Mutations in an antibody Fv modeled against an HPt domain-containing protein

The target is a histidine phosphotransfer (HPt) domain-containing protein from a Planctomycetota bacterium, and the sequence used may be only one domain of it. The site is a mostly helical surface with adjoining loops, where nonpolar side chains lie among polar and charged ones. All structures here are models, and every statement about binding is a prediction drawn from them rather than a measurement.

Target sequence: MNQHPAFDHQRINSLTELFGNSDAVRDLYIEFLDSCPERLAVIKQGVIDRRADLIEFAAHAIHGTSANIGVLNIEETSAAIQSVAHQHQFALVGAYVSELEEQIDGLREHIDLRAVI

Starting Fv: VH: DVQLQESGPSLVKPSQTLSLTCSVTGDSITSDGWSWIRKFPGNRLEYMGYVDSLGNTYYNPSLKSRISITRDTSKNQYYLDLNSVTTEDTATYYCANEDLDYWGQGTLVTVSA VL: DIVLTQSPATLSVTPGNSVSLSCRASQSVSFVLHWYQQKSHESPRLLIKFVDHRDSGIPSRFSGSGSGTDFTLSINSVETEDFGMYFCQQTAQLVGTFGGGTKLEIK

A model of the two together, with the target as the first chain:
């Protein structure tokens, strides 16, 4: 079962004020979601090849964007991936990737069902 | 190449502690993580736990109150201790590395009065 | 706690024919699904890691596929040395779990 997204509503409201409409903020979420398949593929290949540098780089990209658009569960899990990859704990990375995919799928489902965040 | 060999008693009485040793040759025990797996009569496999290269341990929740995995880097060995055994702990016990691509030959341990 | 259900429990096959073995997870295990072979009186042997990556030295007649919750091990043109037990394992949890196994036997 996919995870329900956890939002930073203060951050989302700030973005809505900055752009002047909620459609622009929703587009940021769509762009983020569209970028996730490639980043996830890099993380998975890094686990397979035991390449901590690849994992950290792709997880950092997900972490930075999720923090900026206010998706707290994805932000937390991607930060955990960076941390355990830095320690070369590849089994832990694999488990966190499974959780991250459920979180991304839950966000995609949320966005698909709603006109606004 | 990495080789693993289990050793320990083949018969243990109920309520006692089952203690097994895995001897590792061909690599340093600190360069990998190391696992214990058991196979019950009827061909069911259970992953019991492992110790990673940093010395952290991870245990199957069903065993967490009874299991301890430790290592001795000077002997290049790691150990399984399973407390308070019952006849349901009768199984073939295997040592293996963390990724399960190197396995020992297995040792049958029978728990019987 | 993720349960892996393997089917069929026993599969009888004539050498030279191809087979598919199923592993179904009670929840998504992402890409961290692995396959092992255990022949009589031997230790398990890693066949396929991460769904579809053959381990070193594994013949190309073995292949894996699937995603999420449904996974398949395929053996093209079964050989006599292939008979034995086959297990799937997930490592989406820190201490992963095994499926109940499929016995591949001569028809």
């Amino acid at each position: 079962m996919n995870q329900h997204p956890a939002f930073d509503h203060q951050r989302i409201n700030s973005l809505t004020e900055l752009f002047g409409n909620s459609d622009a903020v929703r587009d940021l979420y769509i762009e983020f979601l569209d970028s996730c398949p490639e980043r996830l593929a890099v993380i998975k290949q890094g686990v397979i090849d035991r390449r901590a540098d690849l994992i950290e780089f792709a997880a950092h990209a997900i972490h930075g964007t999720s923090a900026n658009i206010g998706v707290l569960n994805i932000e937390e899990t991607s930060a955990a991936i960076q941390s355990v990859a830095h320690q070369h704990q590849f089994a832990l990375v694999g488990a966190y990737v499974s959780e991250l995919e459920e979180q991304i799928d839950g966000l995609r489902e949320h966005i698909d069902l709603r006109a606004v965040i | 190449d990495v080789q693993l060999q289990e050793s320990g008693p083949s018969l243990v009485k109920p309520s006692q502690t089952l203690s097994l040793t895995c001897s590792v040759t061909g690599d340093s025990i600190t360069s990998d993580g190391w696992s214990w797996i058991r196979k019950f009569p009827g061909n069911r496999l259970e992953y019991m736990g492992y110790v990673d290269s940093l010395g952290n341990t991870y245990y199957n929740p069903s065993l967490k109150s009874r299991i301890s995995i430790t290592r001795d880097t000077s002997k290049n060995q790691y150990y399984l201790d399973l407390n308070s055994v019952t006849t349901e702990d009768t199984a073939t016990y295997y040592c293996a590395n963390e990724d399960l691509d190197y396995w020992g030959q297995g040792t049958l341990v029978t728990v019987s009065a | 706690d993720i349960v892996l259900t393997q089917s069929p429990a026993t599969l009888s096959v004539t050498p030279g024919n191809s087979v598919s073995l199923s592993c179904r997870a009670s929840q998504s295990v992402s890409f961290v699904l692995h396959w092992y072979q255990q022949k009589s009186h031997e230790s398990p042997r890693l066949l396929i890691k991460f769904v579809d990556h053959r381990d070193s030295g594994i013949p190309s007649r073995f292949s894996g596929s699937g995603s999420g919750t449904d996974f398949t091990l395929s053996i093209n043109s079964v050989e006599t040395e292939d008979f034995g037990m086959y297990f799937c394992q997930q490592t989406a949890q820190l201490v992963g779990t095994f499926g109940g196994g499929t016995k591949l036997e001569i028809k």

Residues are numbered sequentially along each chain, not by an antibody numbering scheme. In the starting model, light-chain F31, F50 and H53 cover a patch formed by target K44, V47, I48 and V97, while light-chain V32 and L94 rest on target G94 and L92. Heavy-chain D52 lies against target Q89, and heavy-chain D99 pairs with target R50. Each step mutates the best design so far and is compared with it.

The first step is light-chain A92M + L94I, in CDR-L3. A92 only grazes target A95 and S98, and L94 packs against target L92. The pair is predicted to impair binding severely. The variant has no reliable docked position, so its contacts cannot be read. Methionine may need more room than the alanine site offers, but this step does not separate the mutations.

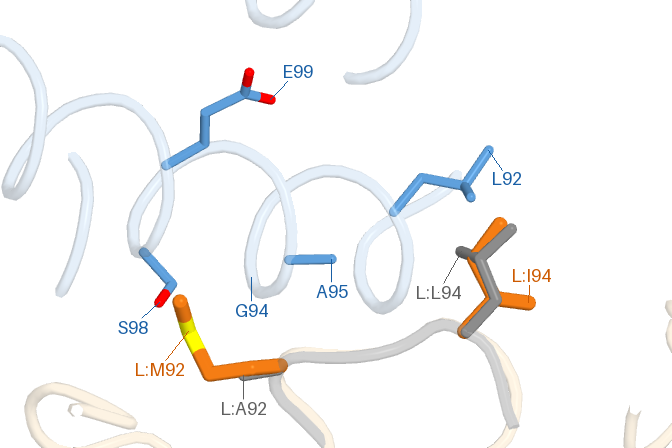
Light-chain A92M + L94I, overlaid on the earlier design's pose near target L92, A95 and S98, with old side chains in gray, new ones in orange and target residues in blue. The close-ups each come from a single predicted structure, whose polar contacts are dashed; the discussion ignores those that don't recur across predictions.

Next comes heavy-chain Y58V + light-chain S28Y. Y58 brushes target L92, and S28 brushes target S98 and E102. Predicted binding is essentially unchanged, and neither mutation is kept. V58 makes no lasting contact, while Y28 lies against target E101 and E102 and hydrogen-bonds to E101. A gain on one chain may offset a loss on the other, or both may matter little.

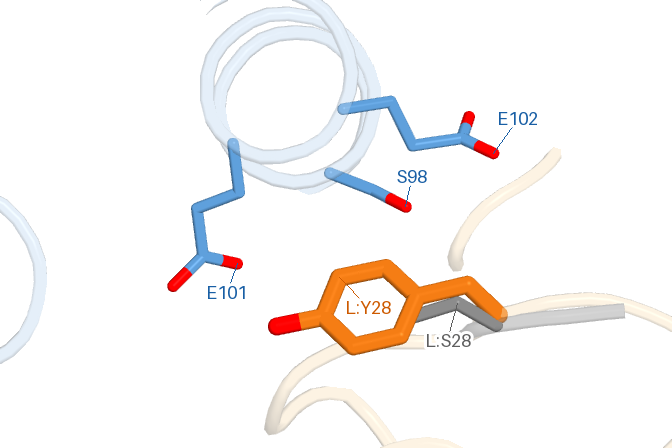
Light-chain S28Y beside target S98, E101 and E102.

Heavy-chain D99W replaces the CDR-H3 aspartate that forms a salt bridge with target R50. The mutation is predicted to be damaging. Tryptophan packs against target R50 and F90, but the charge pair is gone. Its large, rigid ring probably fits too poorly here to make up for that loss.

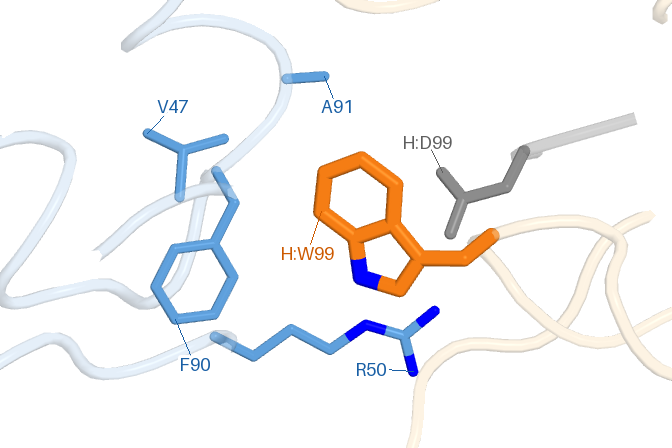
Heavy-chain D99W among target V47, R50, F90 and A91.

Light-chain S30L alters a CDR-L1 serine that rests on target S98 and hydrogen-bonds to target E101. It is predicted to impair binding strongly, and the model no longer places the Fv with any certainty. Leucine has no hydroxyl to offer the glutamate, and its extra bulk may crowd a close approach to the helix.

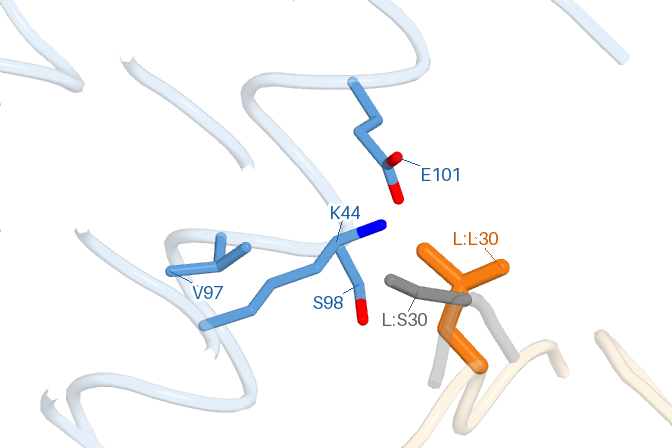
Light-chain S30L near target V97, S98 and E101.

In heavy-chain L54Q + light-chain F50L, the first residue is in marginal contact with target Q89 and the second packs against target V47 and I48. Together the mutations are predicted to be highly damaging. No dependable binding geometry emerges. Removing a broad aromatic face from the nonpolar patch is a plausible cause, although the heavy-chain mutation could also contribute.

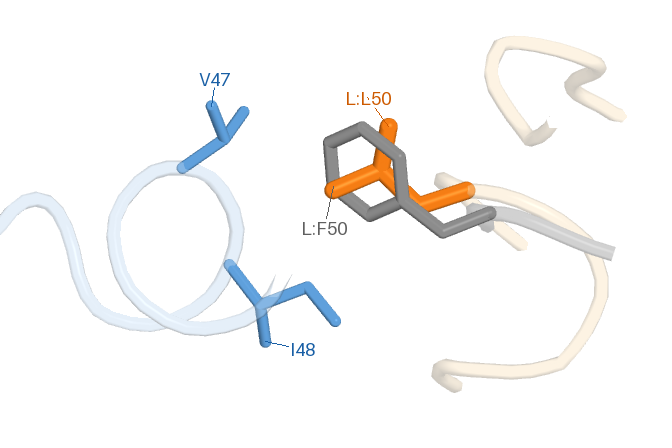
Light-chain F50L next to target V47 and I48.

Light-chain F31Y adds a hydroxyl to the ring that lies on target K44, V47 and V97. Predicted binding is severely impaired, and the placement of the Fv becomes uncertain. The ring probably sits in a snug, largely nonpolar space, where a hydroxyl would clash or be buried without a partner. The starting design remains the best design so far.

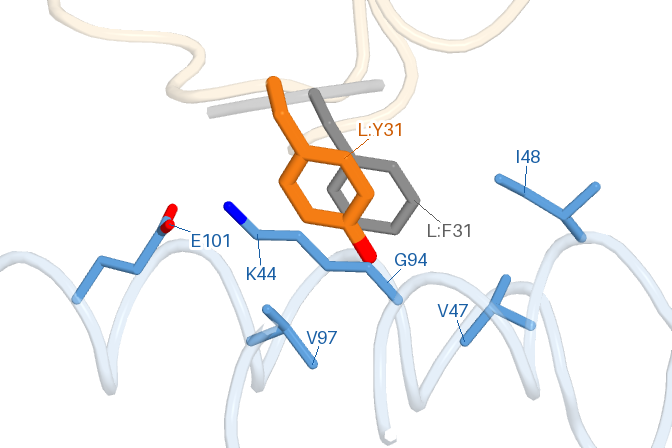
Light-chain F31Y with target K44, V47, I48 and V97.

The following step combines heavy-chain D52N + light-chain V29L. D52 packs against target Q89, whereas V29 scarcely reaches target S98. This combination is predicted to impair binding. N52 only skims target Q89 and L92, and L29 has no consistent contact. Both positions loosen their hold, so the cost cannot be assigned to either one.

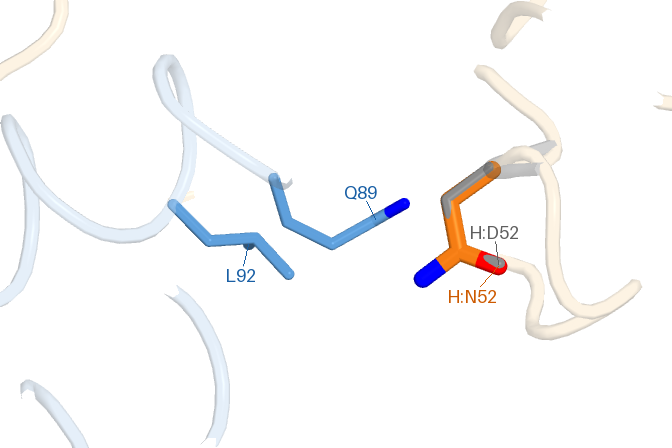
Heavy-chain D52N near target Q89 and L92, with the old binder overlaid on the new pose.

Heavy-chain S53H changes a CDR-H2 serine that has no stable contact with the target. It is predicted to improve binding greatly and is carried forward. The histidine hydrogen-bonds to the backbone of target Q87 and packs against target H88. Nearby, heavy-chain L54 now packs on target Q89, and heavy-chain Y58 hydrogen-bonds to the same glutamine. The longer side chain seems to span a gap that serine could not, seating the surrounding loop as well.

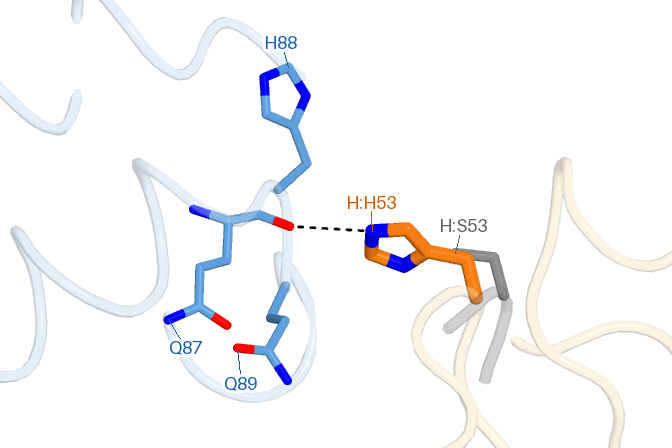
Heavy-chain S53H beside target Q87, H88 and Q89.

On this new background, heavy-chain D99E + light-chain S30T makes conservative substitutions at the salt bridge to target R50 and the hydrogen bond to target E101. The pair is predicted to be damaging. Both interactions survive, and E99 and T30 add packing against R50 and E101, respectively. The contacts therefore do not explain the result, and either mutation could be responsible.

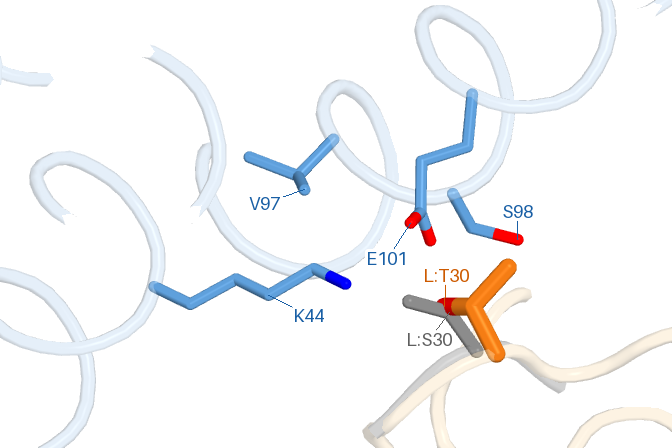
Light-chain S30T near target V97, S98 and E101.

Light-chain S30D + F31Y changes both the serine bonded to target E101 and the adjacent ring on the nonpolar patch. A large loss of binding is predicted, with no trustworthy arrangement of the complex. Aspartate would bring a negative charge close to E101, but F31Y was already highly damaging alone, so the effect of S30D is unresolved.

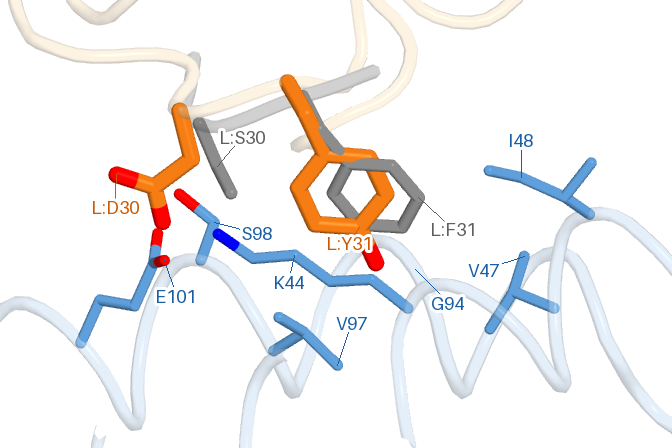
Light-chain S30D + F31Y, overlaid on the earlier design's pose near target K44, V47, V97, S98 and E101.

Heavy-chain L54V + light-chain A92V follows. L54 by now packs against target Q87 and Q89, while A92 still lightly touches target A95 and S98. The mutations are predicted to impair binding strongly. V54 falls out of regular contact, and V92 packs against target S98. The shorter heavy-chain residue probably cannot reach the glutamines, and the larger light-chain residue may press on the helix. Their shares of the loss are unknown.

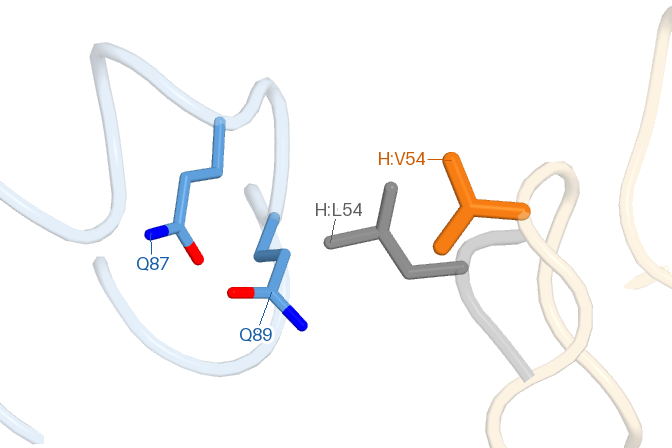
Heavy-chain L54V next to target Q87 and Q89.

Light-chain A92L then changes the alanine facing target A95 and S98 on its own. This mutation is predicted to be highly damaging. Leucine makes only glancing contact with target G94, A95 and S98, and the Fv shifts. Heavy-chain L54 loses its packing on target Q87, and heavy-chain Y58 loses both its hydrogen bond to target Q89 and its packing on target L92. A larger side chain here appears to act as a wedge, an interpretation that also fits the variants containing methionine and valine.

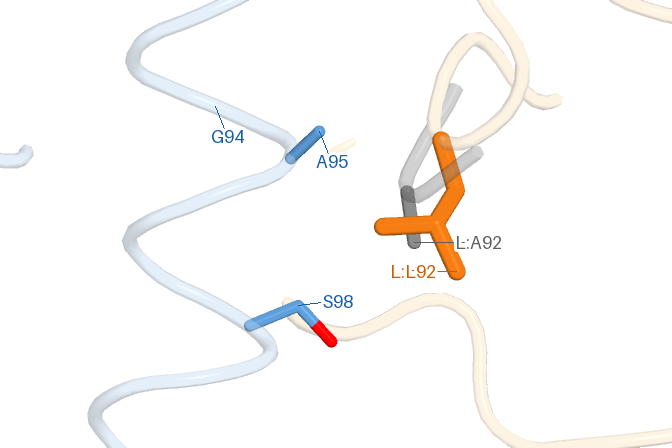
Light-chain A92L facing target G94, A95 and S98.

Heavy-chain Y50M replaces a tyrosine in faint contact with target A91 and L92. The mutation is predicted to be tolerated, with no clear gain, and is not retained. Methionine does not engage the target consistently, although heavy-chain H53 picks up packing against target Q89. The tyrosine evidently contributes little to the modeled interface.

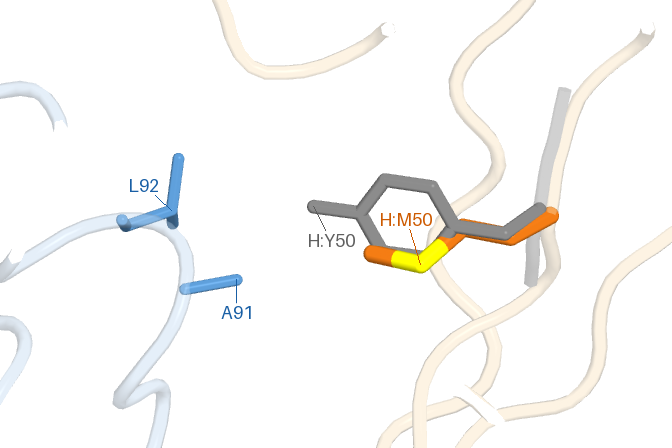
Heavy-chain Y50M near target A91 and L92.

Heavy-chain L54Y puts an aromatic ring in place of the leucine lying on target Q87 and Q89. It is predicted to impair binding. Tyrosine still packs against both glutamines and adds a hydrogen bond to the Q87 backbone, so the contacts give no obvious reason for the loss. Leucine may simply have the more suitable size and shape.

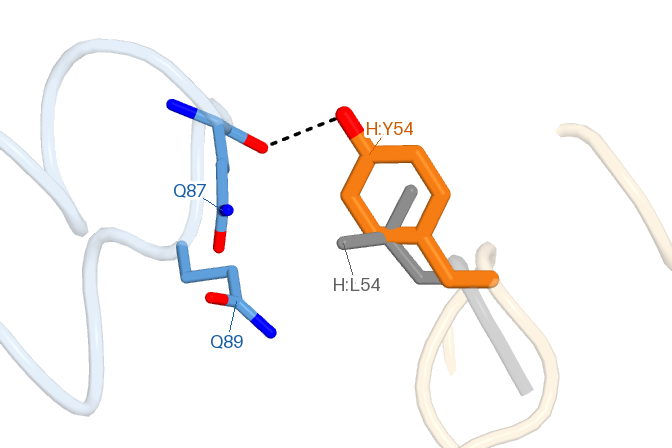
Heavy-chain L54Y with target Q87 and Q89.

Light-chain V32Q lengthens a residue that sits against target G94. Its predicted effect on binding is neutral, and valine stays. Glutamine keeps the packing and hydrogen-bonds to the G94 backbone and to target S98. Meanwhile, light-chain F31 trades target V97 for I48, light-chain S30 no longer packs on target S98, and heavy-chain Y58 comes away from target L92. The new polar contacts seem to be balanced by lost packing.

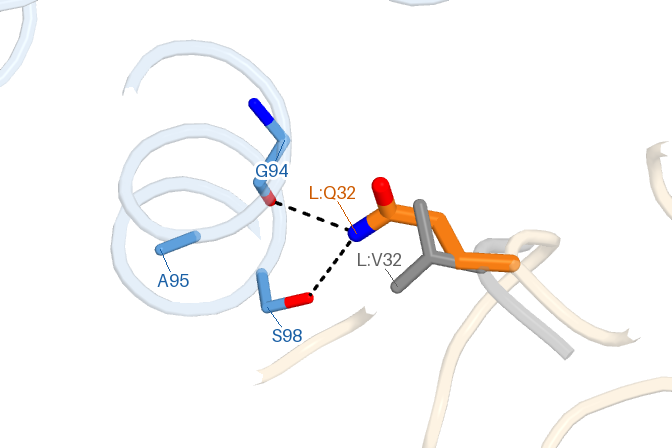
Light-chain V32Q beside target G94, A95 and S98.

Light-chain S28K + L94I changes the serine just within reach of target S98 and E102 and the leucine on target L92. The pair is predicted to be advantageous, and both mutations join heavy-chain S53H in the best design so far. K28 forms a salt bridge with target D105, I94 keeps the packing on L92, and heavy-chain E98 gains contact with target A91. A long, positive side chain suits this acidic stretch of helix, although neither mutation is tested alone. The result also suggests that A92M was the main problem in the first step.

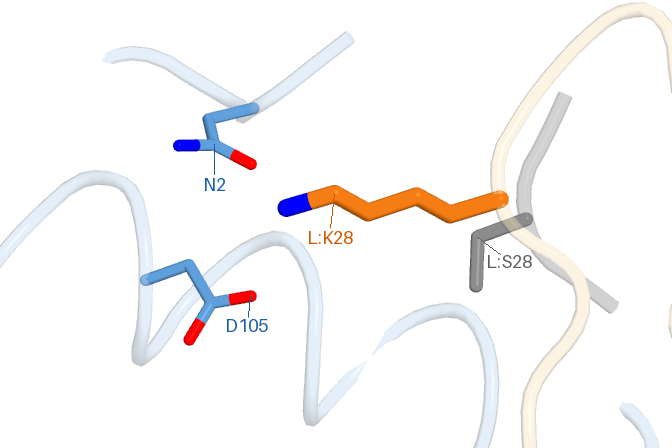
Light-chain S28K near target N2 and D105.

Heavy-chain D99L removes the aspartate paired with target R50 in favor of a nonpolar side chain. It is predicted to improve binding and is kept. Leucine packs against target F90 and A91, and heavy-chain D101 takes over the salt bridge to R50. Heavy-chain E98 gains a hydrogen bond to the A91 backbone and light-chain K28 gains one to target N2, while light-chain S30 loses its bond to target E101. Leucine probably fits this nonpolar surface better than tryptophan did, at little cost because the arginine finds another partner. The two substitutions were, however, made on different backgrounds.

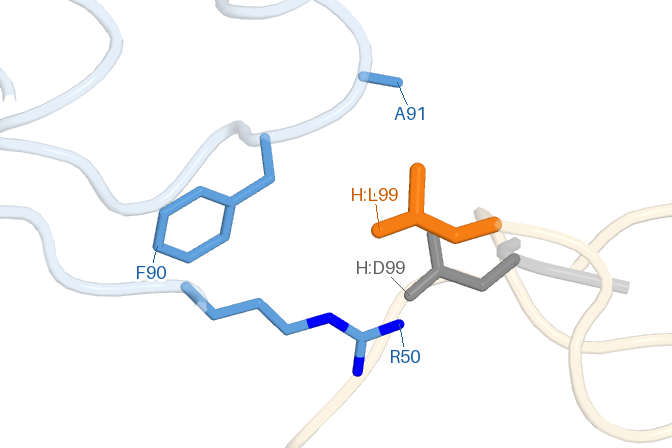
Heavy-chain D99L among target R50, F90 and A91.

The best design overall carries heavy-chain S53H + D99L and light-chain S28K + L94I. Its interface is modeled with confidence, and it is predicted to bind much better than the starting Fv.

Final Fv: VH: DVQLQESGPSLVKPSQTLSLTCSVTGDSITSDGWSWIRKFPGNRLEYMGYVDHLGNTYYNPSLKSRISITRDTSKNQYYLDLNSVTTEDTATYYCANELLDYWGQGTLVTVSA VL: DIVLTQSPATLSVTPGNSVSLSCRASQKVSFVLHWYQQKSHESPRLLIKFVDHRDSGIPSRFSGSGSGTDFTLSINSVETEDFGMYFCQQTAQIVGTFGGGTKLEIK

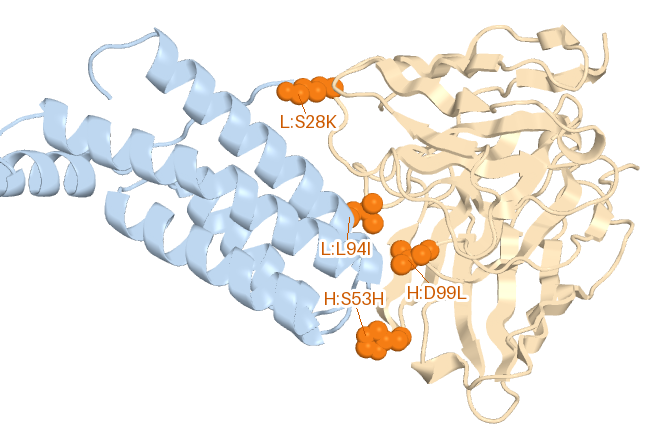
The whole final complex, with the target in pale blue, the binder in pale orange and side chains that differ from the start as orange spheres.

The predictions favor a binder that covers target K44, V47, I48 and V97 with nonpolar rings, keeping light-chain F31 and probably F50. Target Q87, H88 and Q89 are best met by heavy-chain H53, which reaches their stretch of backbone, flanked by D52 and L54. Medium-sized aliphatic residues suit target F90 and A91, through heavy-chain L99, and target L92, through light-chain position 94. Complementary charges complete the modeled interface, with heavy-chain D101 opposite target R50 and light-chain K28 opposite target D105, though the lysine's benefit is seen only together with L94I.

Near target A95 and S98, the predictions favor small residues, namely serine at light-chain 30 and alanine at light-chain 92. They argue against leucine at either position, a hydroxyl on light-chain F31, tryptophan at heavy-chain 99 and tyrosine at heavy-chain 54. An added hydrogen bond is not in itself enough to improve predicted binding, and it should be weighed against the fit of the side chain and the packing it displaces.